Scientist: Which surface of this Burkholderiaceae rhodanese-related sulfurtransferase does the nanobody cover?

The target sequence: MIDSLTALQRWYESRCDGVWEHAHGIEVVTLDNPGWKVKLDGATSGKVIDLSIERNESDWISVRATSAEFTGYGGPGNLQELLLLAVEWIDWRATNDEGQSDR

The starting nanobody: EVQLVESGGGLVKPGGSLRLSCAASGFTDGIAPMFWFRQAPGKEREFVSAITRGGVTAYADSVKGRFTISRDNAKNSLYLQMNSLRAEDTAVYYCVTYAYRSGTLHEYWGQGTLVTVSS

Computed backbone of the complex, before any changes:
Amino acid sequence: MIDSLTALQRWYESRCDGVWEHAHGIEVVTLDNPGWKVKLDGATSGKVIDLSIERNESDWISVRATSAEFTGYGGPGNLQELLLLAVEWIDWRATNDEGQSDR
Amino acid sequence: EVQLVESGGGLVKPGGSLRLSCAASGFTDGIAPMFWFRQAPGKEREFVSAITRGGVTAYADSVKGRFTISRDNAKNSLYLQMNSLRAEDTAVYYCVTYAYRSGTLHEYWGQGTLVTVSS
Repeated sequence: MIDSLTALQRWYESRCDGVWEHAHGIEVVTLDNPGWKVKLDGATSGKVIDLSIERNESDWISVRATSAEFTGYGGPGNLQELLLLAVEWIDWRATNDEGQSDR
Repeated sequence: EVQLVESGGGLVKPGGSLRLSCAASGFTDGIAPMFWFRQAPGKEREFVSAITRGGVTAYADSVKGRFTISRDNAKNSLYLQMNSLRAEDTAVYYCVTYAYRSGTLHEYWGQGTLVTVSS
């Protein structure tokens, strides 16, 4: 088994081709509310996500994703959870949002 | 409908081991990471561990090196191997996932299984 950081690093490395990385990538930043923002863009087959969970004032997750962009927000202790959701999103194949026959 | 049923909790002495199981049913095609959370008496619920369908894992610092998460996608089952248990691990342990319902992701929790670590 591998962890979220290794999975995200492998994804970034696999996308780099001399052109893609000039406009796309991964952001992990802190928020003053406090919390985390995790953004990935430039995927080609990510799953559409609309998730909003509040467990308490410091434990919450808000994720919006299209097939190409993932944006997640969470509380100060939610970084690992956000990274794991991002990994799940980059591992998604495009076949399912469109009702694809490809199974 | 997604349903989650935990089992494997019990009473164990410090330094002991337990293996928790979670049987999941009603999954649809969607994002389906699986999580273990726990809630100790008088405390907020806290993240323990998570695993993606592809086997990528995450752990809370307090359990890293002692707990191992795994899943069996063919059986829709989630496991938590807990070694070197301590009194501070005493809690109700919950299996949690996100699944689509009517086009929106929803969080689903099992009923929990009690783990008591006591000398």

Colleague: It covers the target's helix from Q80 to E88, the strand around I49 to R55, and the N-terminus. Numbering is sequential along each chain, with no antibody scheme. Every structure and change in binding here is predicted, not measured. Each round mutates the parent, the best design so far.

Scientist: Binder I31 in CDR1 rests on target I49 and E88, while binder T57 in CDR2 touches target M1 and pairs backbones with I2. Is I31E with T57N a help, a hindrance, or neither?

Colleague: A predicted hindrance. N57 keeps the old contacts, but E31 shifts to target W92. Glutamate may suit neither hydrophobic I49 nor acidic E88, though either mutation could be responsible.

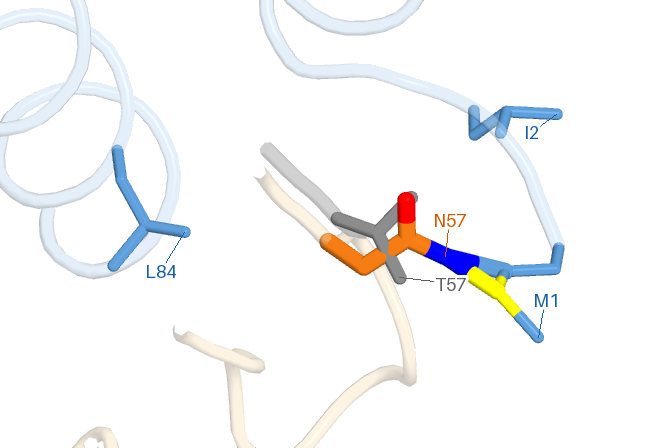
T57N beside target M1, I2 and L84, with the old side chain gray, the new one orange and target residues blue. In every panel, a dashed line is a polar contact in that particular model; the text goes by what most predictions agree on, which may be fewer bonds.

Scientist: Binder D29 grazes target K47 and W92, and binder T52 sits against target L84, V87 and E88. Does D29S with T52Y compromise binding?

Colleague: Yes, severely, in the prediction. No reliable pose emerges; tyrosine may be too bulky against the helix.

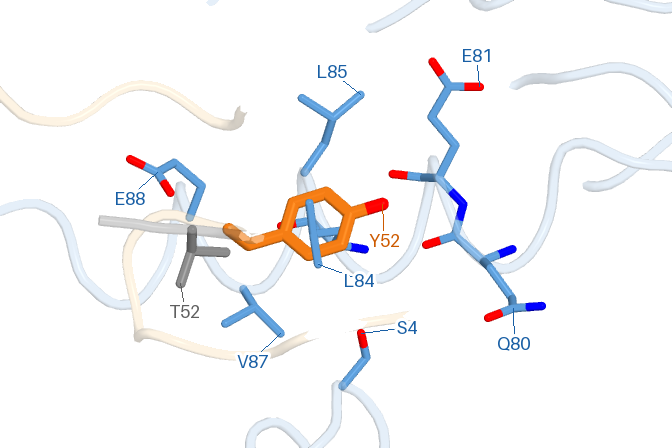
T52Y laid onto the parent's pose, near target L84, V87 and E88.

Scientist: D29M changes that same peripheral aspartate, and L105H replaces a CDR3 leucine lying on target I49 and L51. Is this variant worth synthesizing for tighter binding?

Colleague: No, it is expected to bind worse. H105 keeps both contacts and adds a backbone hydrogen bond with target D50. Binder R53 gains packing on target E88 and a salt bridge to D91, but approaches target K47, whose like charge may offset those gains.

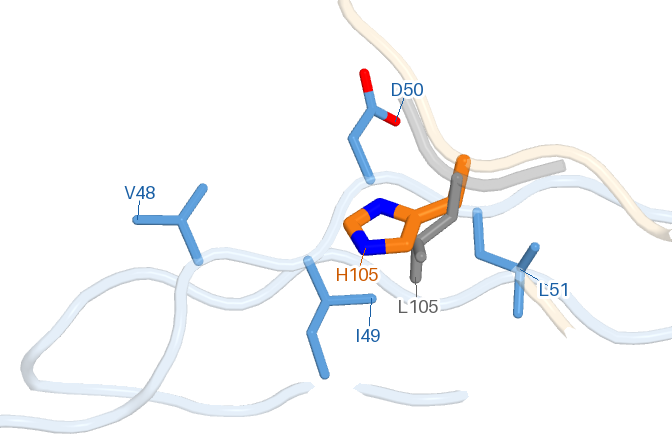
L105H beside target I49, D50 and L51.

Scientist: I31T and T52P alter two binder residues touching target E88. True or false: they make a weaker binder.

Colleague: True, much weaker by prediction. The binder cannot be placed with confidence. Proline might distort CDR2, and threonine offers target I49 less hydrophobic surface.

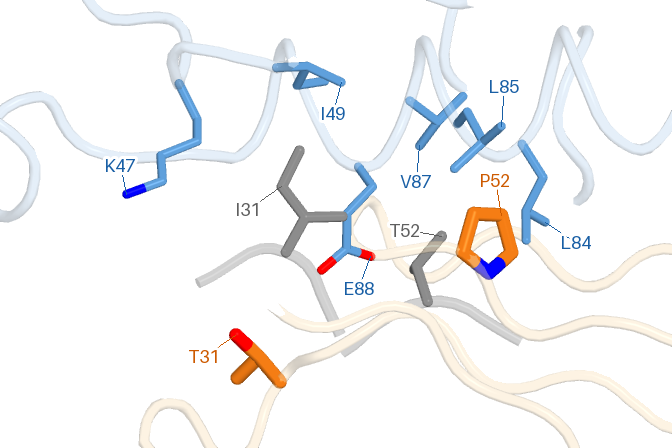
T52P and I31T laid onto the parent's pose, near target I49, L84 and E88.

Scientist: Binder A32 only brushes target E88, and binder G103 has no lasting contact. Would A32G with G103D count as affinity maturation?

Colleague: No, predicted affinity stays flat, so the parent stays. G32 still brushes E88, D103 forms a salt bridge with target K47, and binder R53 meets target W92. An exposed charge pair may gain little over contact with water.

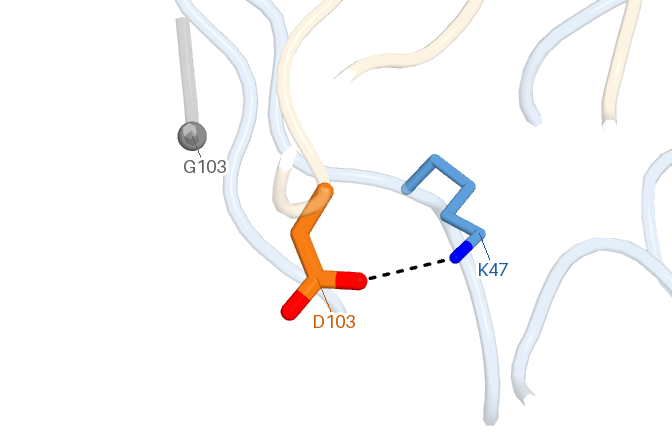
G103D near target K47, with the parent laid onto the new pose.

Scientist: Binder P33 leans on target E88, and binder L105 on target I49 and L51. What is your verdict on P33G with L105F?

Colleague: A large computed hindrance, with no dependable pose. Glycine may loosen CDR1, or phenylalanine may crowd the strand.

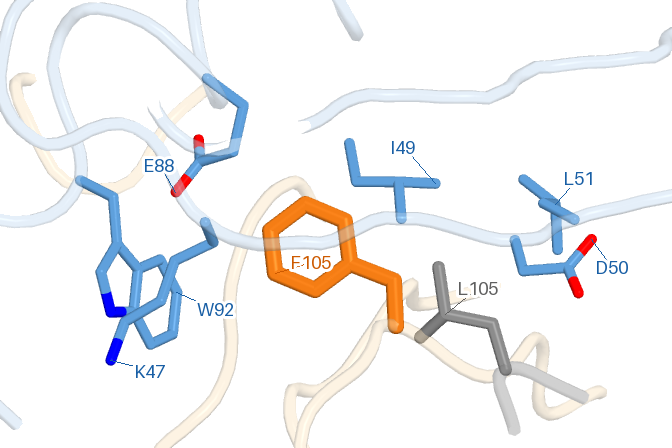
L105F with target I49, D50 and L51.

Scientist: Binder I51 skims target L84, next to the helix contacts of binder T52. Does I51K with T52I compromise binding relative to the parent?

Colleague: Yes, predicted binding falls sharply, and the pose is uncertain. Tyrosine, proline and isoleucine at binder position 52 all accompany large losses, suggesting a snug site for threonine, although each comes with another mutation.

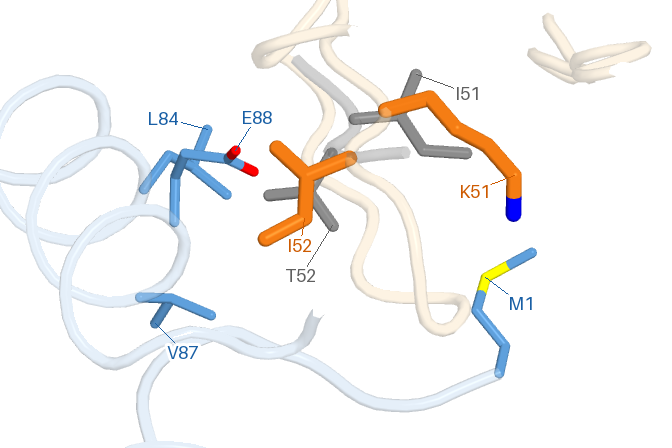
T52I and I51K near target L84, V87 and E88.

Scientist: Binder R53 hydrogen-bonds through its backbone to target E88, which binder A32 brushes. Is A32G with R53S worth making?

Colleague: Yes, likely worth it: predicted binding improves, and this becomes the parent. G32 still brushes E88. S53 keeps the backbone bond, adds another to target R93, and bonds to E88 through its hydroxyl. Binder T104 gains a bond to target D50's backbone, while binder L105 leaves target L51. Serine is the likelier contributor, since the earlier A32G pair is neutral, but neither mutation appears alone.

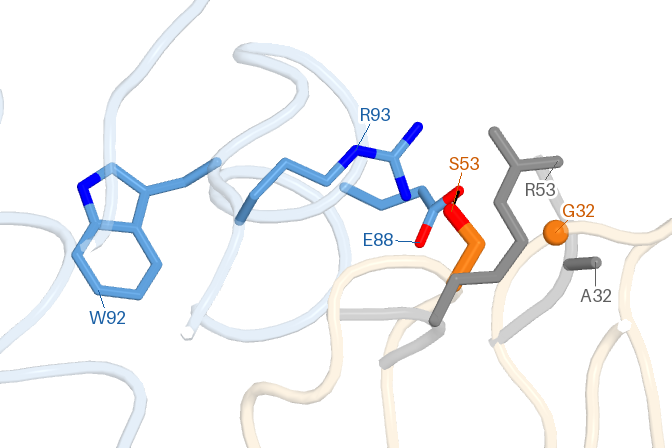
R53S and A32G with target E88, W92 and R93.

Scientist: Binder I51 skims target L84, and binder Y59's backbone bonds to target Q80. True or false: I51L with Y59R weakens binding.

Colleague: True, as modelled. L51 has no stable contact and R59 only grazes target M1 and Q80, though binder A58 gains packing on target L84. The lost Q80 bond may explain the decline.

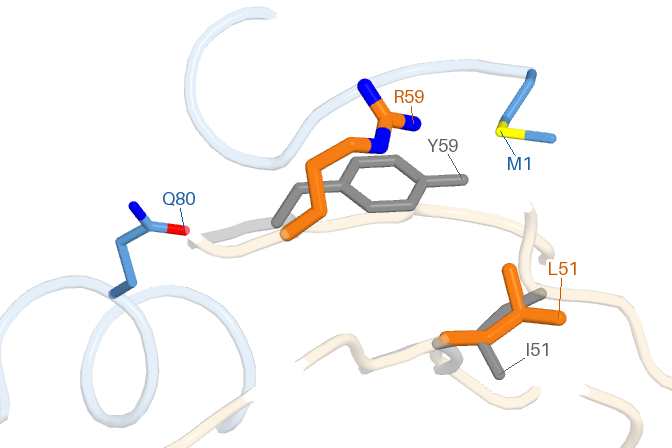
Y59R and I51L near target M1 and Q80.

Scientist: Binder G54 pairs backbones with target A94, and binder Y59 has that Q80 bond. Would G54R with Y59M mature affinity?

Colleague: No, it erodes predicted affinity. R54 touches and hydrogen-bonds to target D91 and T95, but the A94 bond disappears, and M59 merely skims Q80. The new contacts apparently cannot replace the original backbone bonds.

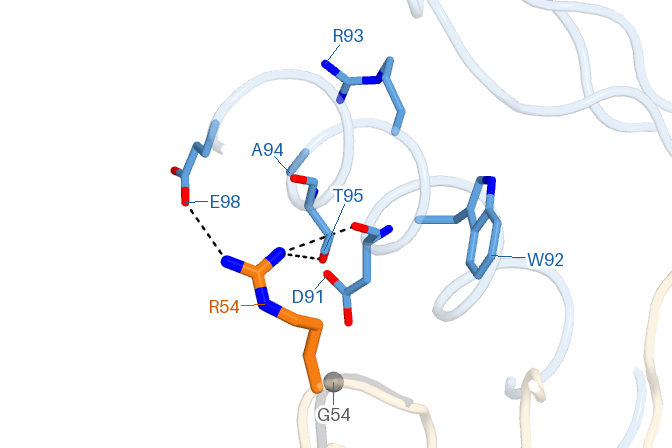
G54R beside target D91, A94 and T95.

Scientist: Binder Y100 lies against target K47 and bonds to V48's backbone; binder I51 skims target L84. Does I51V with Y100G help, hinder, or neither?

Colleague: It hinders predicted binding. Neither new residue holds a contact, and binder Y59 and T104 lose their bonds to target Q80 and D50. Removing the ring probably leaves CDR3 less supported.

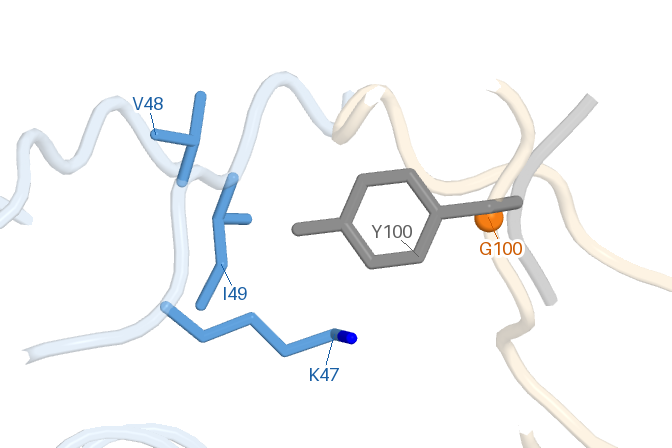
Y100G near target K47, V48 and I49.

Scientist: Binder F35 covers target L84, and binder L105 touches target I49. Does F35K with L105V compromise binding?

Colleague: Yes, the predicted loss is large. V105 keeps I49, but binder Y59 loses its Q80 bond. K35 forms a salt bridge with target E81 while sitting near the positive target R55. Repulsion and lost hydrophobic packing plausibly outweigh the bridge.

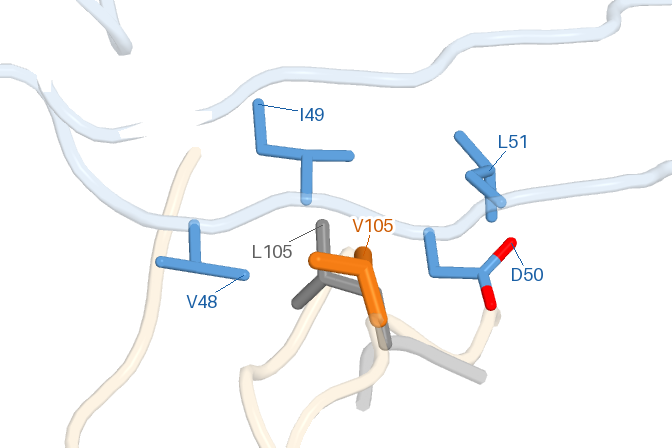
L105V beside target I49, D50 and L51.

Scientist: Binder T57 holds target M1 and I2, and binder Y100 holds target K47 and V48. Is T57N with Y100P worth synthesizing?

Colleague: No, weaker binding is expected. N57 preserves its contacts. P100 touches K47 but loses the V48 bond, and the bonds from binder Y59 and T104 go too. The resemblance to Y100G points toward the missing aromatic ring, without clearing T57N.

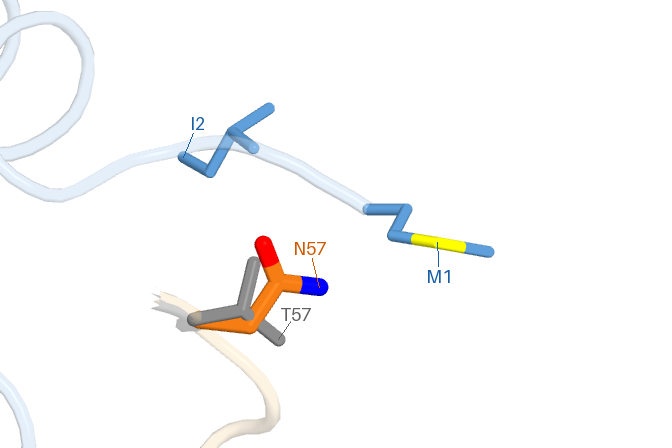
T57N beside target M1 and I2.

Scientist: Y100W replaces that same tyrosine, and L105Q the leucine on target I49. True or false: together they weaken binding.

Colleague: False, predicted binding strengthens, and this becomes the parent. W100 lies across target V48, I49 and D50. Q105 touches target I49 and L51, and bonds to D50's backbone through both its backbone and its side chain. A broad ring and a long amide seem suited to a strand offering hydrophobic side chains and free backbone groups, though their contributions cannot be separated.

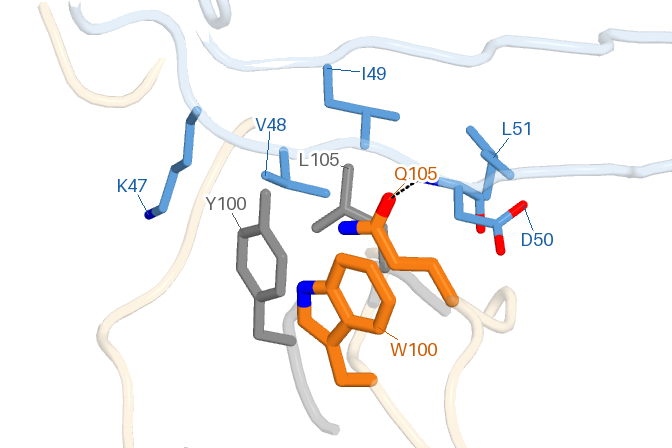
L105Q and Y100W along target K47 to L51.

Scientist: Binder S102 has no lasting contact, while binder Q105 has those strand contacts. Your verdict on S102D with Q105F?

Colleague: A hindrance, by prediction. D102 stays unengaged. F105 keeps the packing but loses the bonds to target D50, a likely cause. Binder W100 also trades target D50 for K47, and binder V56 leaves target W92.

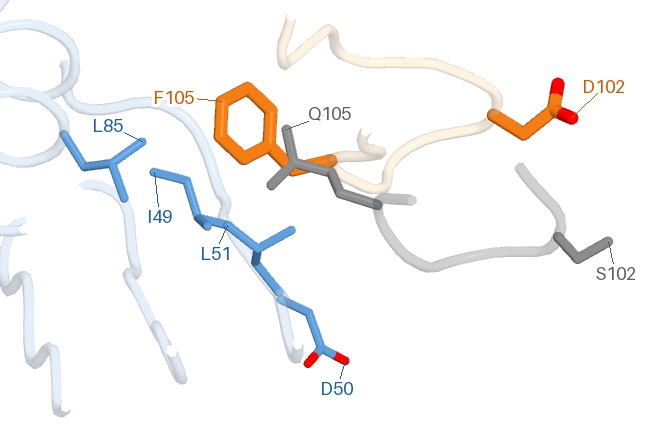
Q105F and S102D with target I49, D50 and L51.

Scientist: Binder R101 holds no stable contact, and binder T104 bonds to target D50's backbone and side chain. Does R101Y with T104I compromise binding?

Colleague: Yes, computed binding weakens. Neither new residue engages the target. Isoleucine lacks threonine's hydroxyl, which may account for the loss.

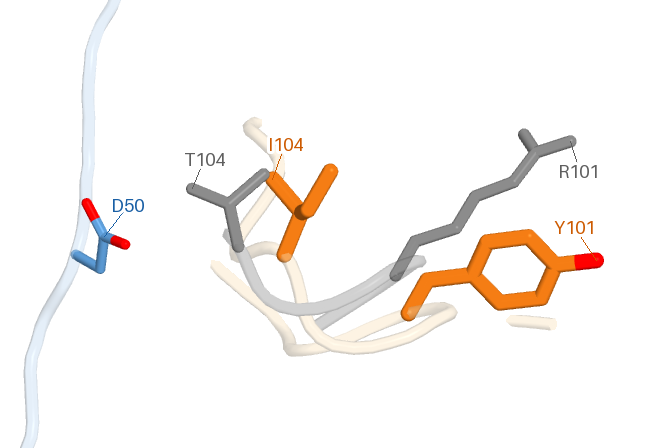
T104I and R101Y with target D50.

Scientist: Binder G54 pairs with target A94's backbone, and binder Q105 with target D50's. Is G54M with Q105T worth making for tighter binding?

Colleague: No, it is predicted to bind far worse. M54 touches target D91 and T105 touches target L51, with neither pairing preserved. Binder W100 again trades D50 for K47, and binder V56 leaves W92. Losing anchors in both loops may explain the size of the drop.

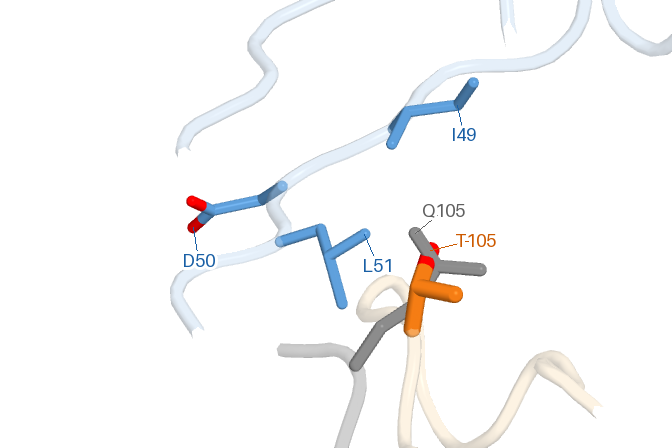
Q105T beside target I49, D50 and L51.

Scientist: R101Y changes the unengaged arginine, and Q105F the glutamine on target I49, D50 and L51. True or false: this pair weakens binding.

Colleague: True, and greatly, in the prediction. Y101 holds no contact, and F105 keeps its packing without the D50 bonds. Binder W100 swaps target D50 for K47 and W92, while binder G54 and V56 lose target A94 and W92, respectively. The drop exceeds that for S102D with Q105F, so binder R101 may matter in a way its own contacts don't explain.

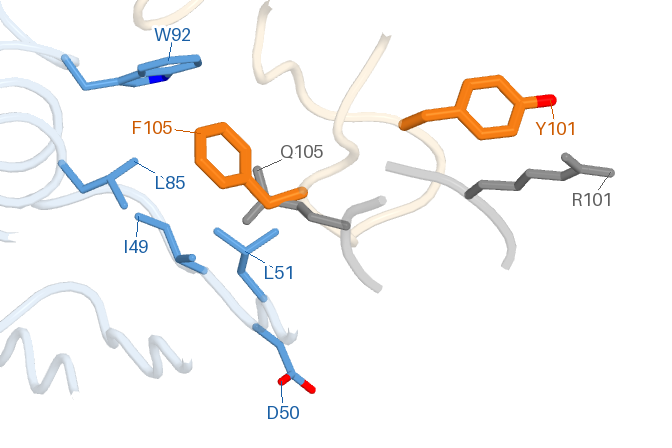
Q105F and R101Y with target I49, D50, L51 and W92.

Scientist: Which design is best overall?

Colleague: The one carrying A32G, R53S, Y100W and L105Q. It is predicted to bind far better than the start, with moderate confidence in its interface.

Its sequence: EVQLVESGGGLVKPGGSLRLSCAASGFTDGIGPMFWFRQAPGKEREFVSAITSGGVTAYADSVKGRFTISRDNAKNSLYLQMNSLRAEDTAVYYCVTYAWRSGTQHEYWGQGTLVTVSS

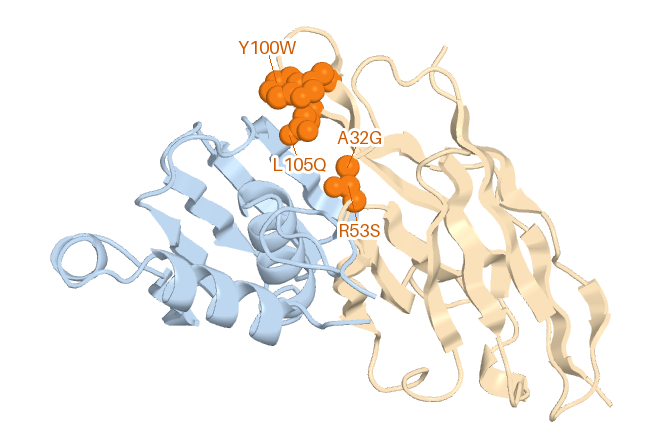
The final complex, with the target pale blue, the binder pale orange and side chains that differ from the start as orange spheres.

Scientist: So what does this target want from a binder?

Colleague: On the target helix, the predictions favor hydrophobic cover for L84 from binder F35, and small hydroxyl-bearing residues, binder T52 and S53, beside target E88. They favor keeping the backbone pairing of binder G54 with target A94 and of binder T57 with target I2. Binder Y98 spans helix and strand, and binder E107 forms a salt bridge with target R55, though neither is varied.

Along the target strand, they favor a large aromatic at binder position 100, threonine at 104 and glutamine at 105, combining packing around target I49 and L51 with hydrogen bonds to D50.

They disfavor bulk or proline at binder position 52, lysine at 35, long side chains at 54, and giving up backbone hydrogen bonds for extra side-chain contact. Because the mutations come in pairs, each preference for a single position remains an inference.